# Mutations in an antibody Fv designed against the chaperone NapD

Target, NapD from the Terrabacteria group: MVISSLVVETMPDRTDDVARELALREGVEVHETNGHKIVVTIEADTVDDSHDIASGFIGIEGVTGINLVYANFEDDPTLAEAGTR

Starting Fv, with heavy (HC) and light (LC) chains each numbered sequentially: VH: QVQLQQSGPRLVRPSQTLSLTCAISGDSSSSGIVAWSWIRQSPSRGLEWLGRTYYFLKWWNDYAVSVKSRITVNPDTSRNQFTLQLNSVTPEDTALYYCAREEEAEGGGGHLYISYWGQGTLVTVSS VL: QSALTQPASVSGSPGQSITISCTGTSSDGVNINYVNWYQQHPDKAPKVLLYEDSKRPSGVSSRFSGSKSGNTASLTISGLQAEDQADYHCSSGFIYSLTVFGGGTKLTVL

All structures and outcomes here were computed from models of the binding interface, and none was measured.

## LC N31R + LC F94N

LC N31, in CDR-L1, hydrogen-bonded to the backbone of NapD V63, while LC F94, in CDR-L3, lay against NapD I58 and I66. With both replaced, predicted binding was weaker, and the starting design remained the baseline. The mutant could not be placed reliably on NapD, so its contacts were unknown and neither mutation could be singled out.

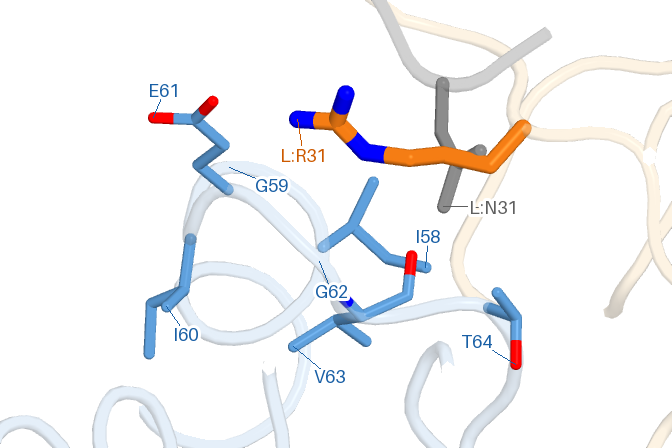
LC N31R near NapD I58 through T64, with the old side chain in gray, the new one in orange and target residues in blue. Throughout, dashed lines are the polar contacts of just the one model drawn; the description keeps to bonds found in a majority of the models.

## LC G29K + LC N33D

In CDR-L1, G29 grazed NapD I58 and G59, and N33 touched NapD T64 and hydrogen-bonded to the V63 backbone. The double mutant ranked about level with the baseline and was not kept. The lysine stayed peripheral, and the aspartate retained the T64 contact without the hydrogen bond, suggesting that this bond contributed little.

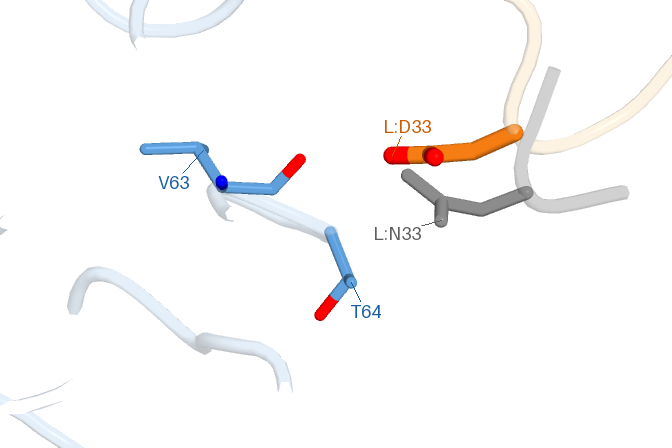
LC N33D beside NapD V63 and T64.

## LC Y96F

This mutation removed the hydroxyl from a CDR-L3 tyrosine that rested on NapD H51, S55 and I66. Computed binding hardly moved, and the baseline stood. The phenylalanine met H51, A54, S55 and L68. Elsewhere, HC K58 reached NapD F73, but HC Y54 lost its hydrogen bond to H51, so gains and losses may have cancelled.

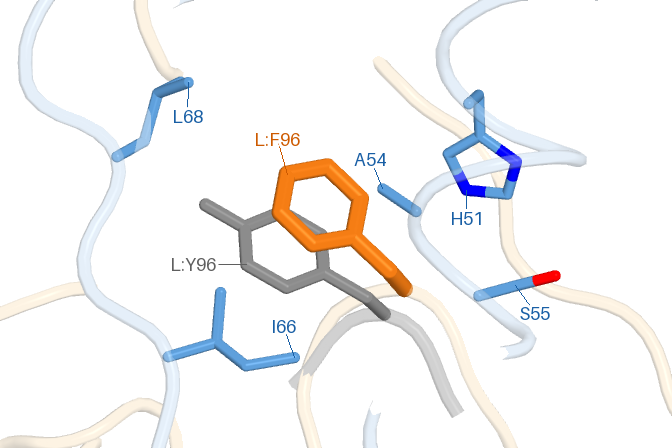
LC Y96F among NapD H51, A54, S55, I66 and L68.

## HC Y55L + HC W60V

Two CDR-H2 aromatics became smaller aliphatic residues: Y55, which skimmed NapD T84, and W60, which covered the helical NapD residues V47 and H51. Predicted binding was far stronger, and this mutant became the baseline.

HC L55 had no persistent contact, and HC V60 touched only H51. Their neighbors gained, with HC Y54 settling against H51 and HC F56 against NapD V47 and S50. Reduced bulk may have let the loop fit the helix more closely, although the two mutations were not tested separately.

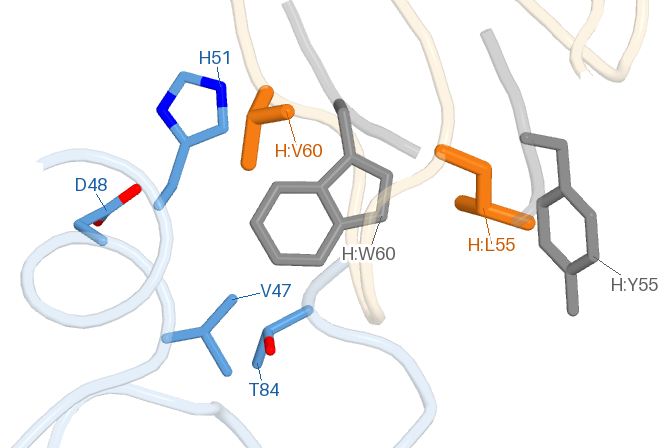
HC Y55L + HC W60V with NapD V47, D48, H51 and T84.

## LC N33R + LC Y96A

In the new baseline, LC N33 touched NapD T64, while LC Y96 contacted NapD H51, S55 and I66 and made a backbone hydrogen bond to S55. Computed binding went down, and the pair was dropped.

The arginine only brushed NapD I58, and the alanine kept just its packing with S55. LC I32 picked up NapD M11, but the recent gains at HC Y54 and F56 vanished. Loss of the aromatic ring was a plausible cause, though the arginine could have contributed.

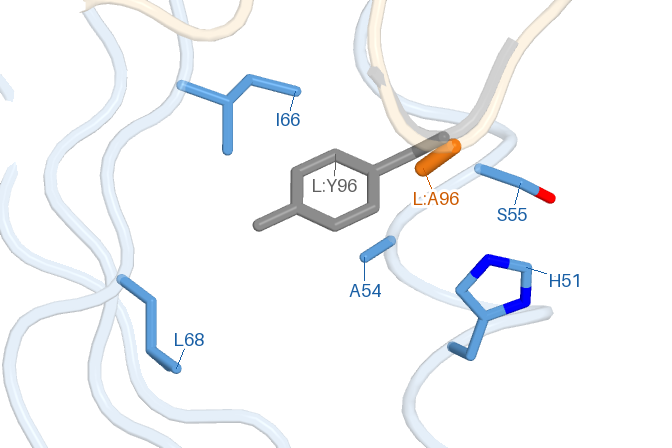
LC Y96A with NapD H51, A54, S55, I66 and L68.

## HC I114F

HC I114, in CDR-H3, made no lasting contact with NapD. Substituting phenylalanine left the ranking essentially unchanged, and the baseline was retained. The larger side chain did not engage the target either, which probably explained the result.

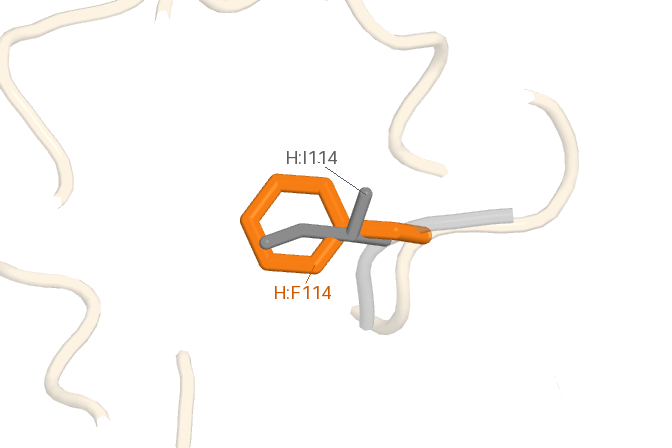
HC I114F, with no NapD residue near enough to be drawn.

## HC Y54L

The CDR-H2 tyrosine Y54 both leaned on NapD H51 and hydrogen-bonded to it. The leucine mutant ranked worse and was discarded. Leucine held no stable contact, and HC F56 lost NapD V47, S50 and H51. New contacts from HC L57 to NapD L68 and from LC Y96 to NapD A54 apparently did not compensate. The tyrosine may have both anchored H51 and positioned the loop.

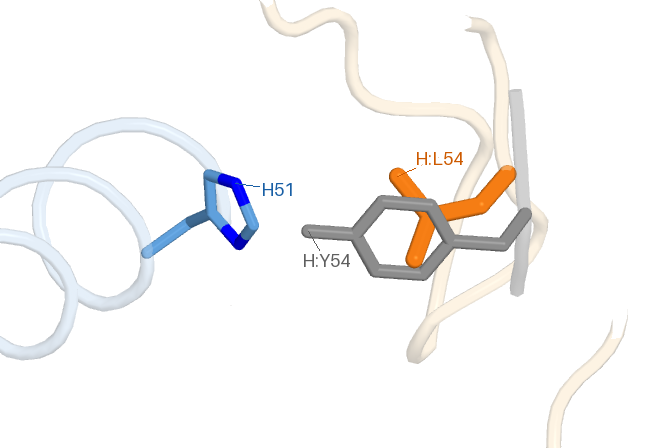
HC Y54L beside NapD H51.

## HC L57T

HC L57, also in CDR-H2, sat on a nonpolar patch formed by NapD V47, A71 and F73. With threonine there, predicted binding was weaker, so leucine stayed. Threonine reached only F73, and HC F56 lost NapD S50. The shorter, more polar side chain probably covered the patch less well.

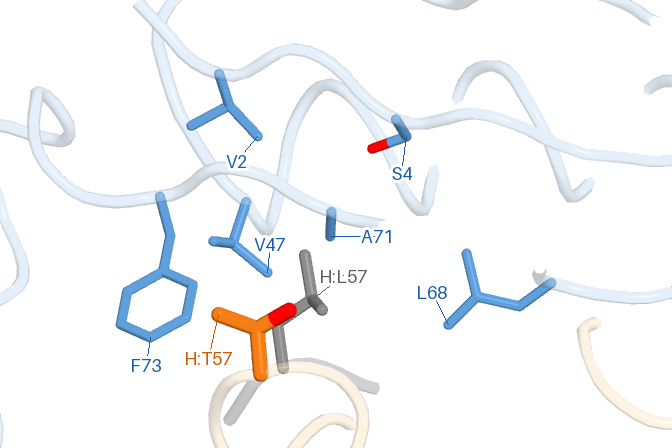
HC L57T near NapD V2, S4, V47, L68, A71 and F73.

## LC Y96F on the HC Y55L + HC W60V baseline

LC Y96 still contacted NapD H51, S55 and I66, with a backbone hydrogen bond to S55, when its hydroxyl was removed again. Computed binding went up, and the mutation joined the baseline.

Phenylalanine lost the hydrogen bond but kept the packing and added NapD A54. HC F56 lost NapD V47, and HC Y54 no longer pressed against H51, but this time its hydrogen bond to H51 survived. The benefit of a more hydrophobic ring thus seemed to depend on the CDR-H2 residues sharing this helix.

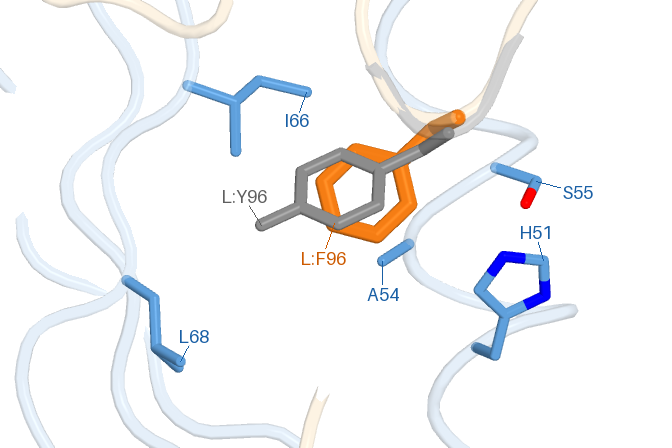
LC Y96F with NapD H51, A54, S55, I66 and L68.

## LC N33L

LC N33 now hydrogen-bonded to the backbone of NapD T64. Changing it to leucine made no appreciable difference to predicted binding, and asparagine was kept. Leucine rested against T64 instead, so simple packing appeared to serve about as well as a polar contact here.

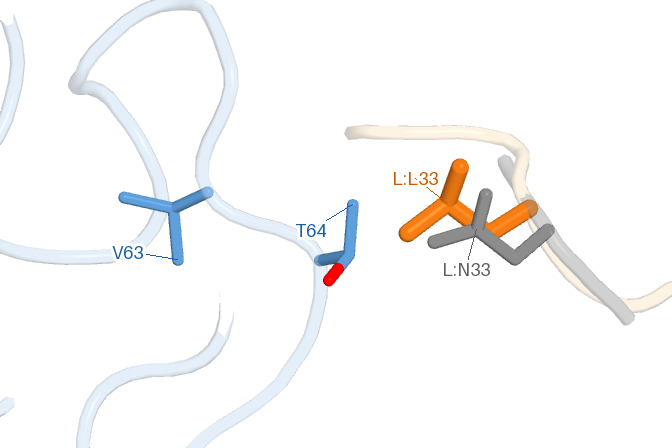
LC N33L next to NapD V63 and T64.

## HC Y54R

Arginine replaced HC Y54, the hydrogen-bond partner of NapD H51. This mutant ranked far worse than the baseline and was rejected. Arginine also bonded to H51, but the Fv shifted on the target, and HC F56 exchanged NapD S50 for V47. A hydrogen bond alone seemed insufficient, perhaps because a flexible, charged side chain could not support the loop as a neutral ring did.

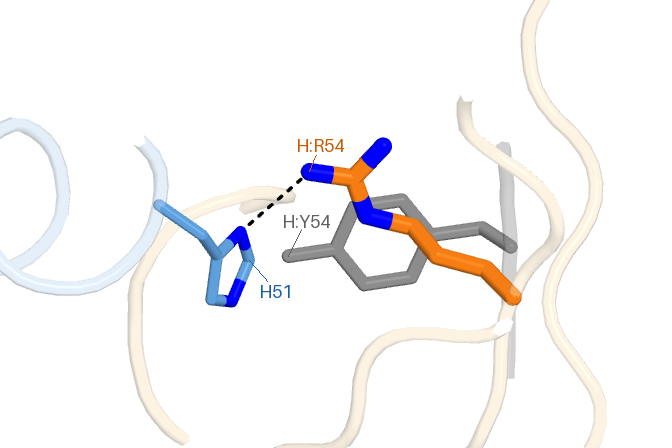
HC Y54R next to NapD H51.

## HC G109S

The backbone of HC G109, in CDR-H3, hydrogen-bonded to a NapD strand, at N67 and at the main chain of I66. Computed binding went down sharply with serine, and glycine was retained. Serine preserved the I66 bond, but the N67 bond passed to HC G108, and HC G110 lost its own backbone bond to I66. Even a small side chain may have distorted the pairing between loop and strand.

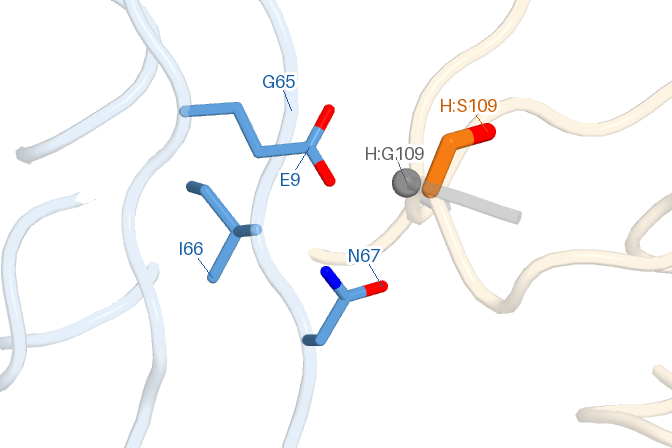
HC G109S near NapD E9, G65, I66 and N67.

## LC F96P

Proline replaced LC F96, which lay across NapD H51, A54, S55 and I66. Predicted binding was much weaker, leaving the baseline in place. Proline touched the same residues, and only the HC F56 contact with NapD S50 was lost, so the contacts did not explain the size of the drop. Its smaller surface or constrained backbone may have been responsible.

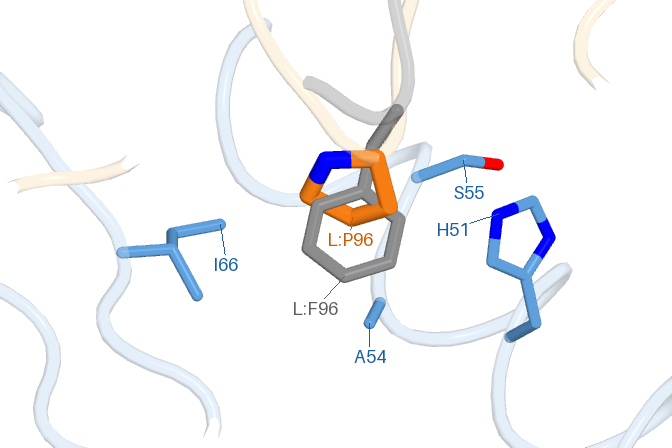
LC F96P among NapD H51, A54, S55 and I66.

## LC F94M

LC F94 sat against NapD I58, G65 and I66, between the helix and the strand. The methionine mutant ranked better and became the baseline. Methionine kept those contacts, while LC I95 gained NapD L68, and LC F96 and S97 both reached I58. A flexible hydrophobic side chain probably allowed the rest of CDR-L3 to settle closer.

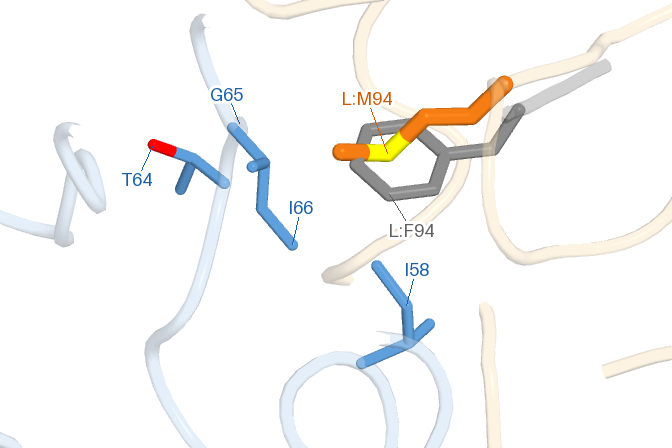
LC F94M with NapD I58, T64, G65 and I66.

## HC G109I

Isoleucine replaced HC G109, whose backbone still bonded to NapD I66 and N67. Computed binding went down steeply, and the mutation was not adopted. Isoleucine touched NapD E9 and kept the I66 bond but lost the bond to N67. The Fv moved, separating HC G110, I33 and F56 from NapD I66, L68 and S4, respectively. As with serine, the strand pairing appeared to need glycine's small size or backbone freedom.

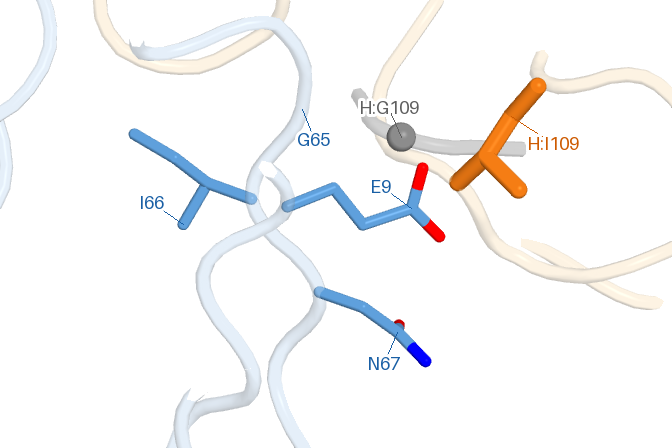
HC G109I near NapD E9, G65, I66 and N67.

## HC Y55L + HC W60V + LC F94M + LC Y96F

The best design carried these four mutations. It ranked far better than the starting Fv, and its interface was predicted with confidence.

Final sequence: VH: QVQLQQSGPRLVRPSQTLSLTCAISGDSSSSGIVAWSWIRQSPSRGLEWLGRTYLFLKWVNDYAVSVKSRITVNPDTSRNQFTLQLNSVTPEDTALYYCAREEEAEGGGGHLYISYWGQGTLVTVSS VL: QSALTQPASVSGSPGQSITISCTGTSSDGVNINYVNWYQQHPDKAPKVLLYEDSKRPSGVSSRFSGSKSGNTASLTISGLQAEDQADYHCSSGMIFSLTVFGGGTKLTVL

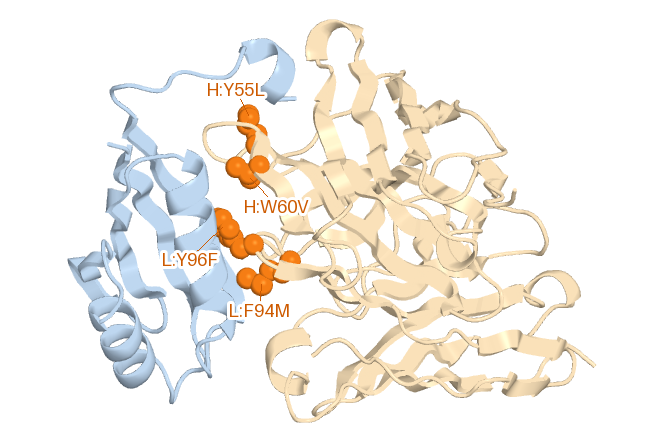
The whole final complex, with NapD in pale blue, the Fv in pale orange and the mutated side chains as orange spheres.

The predictions favored a binder that paired its backbone with the NapD strand around I66 and N67 while covering the adjacent helix, from V47 to I58, with largely hydrophobic side chains. At the strand, HC G109 and G110 supplied the pairing, and both side chains tried at position 109 were very costly.

At the helix, the models preferred tyrosine at HC 54 for NapD H51 and leucine at HC 57 for the patch around V47 and A71. HC F56, though never mutated, lost contacts in many of the mutants that ranked worse. The largest gain came from smaller aliphatic residues at HC 55 and 60 together. In CDR-L3, flexible methionine was favored at LC 94 and an aromatic ring at LC 96, where phenylalanine surpassed tyrosine only after CDR-H2 had changed.

HC 114 tolerated phenylalanine and LC 33 tolerated leucine, without benefit. The predictions argued against any side chain at HC 109, leucine or arginine at HC 54, a short polar residue at HC 57, and proline at LC 96.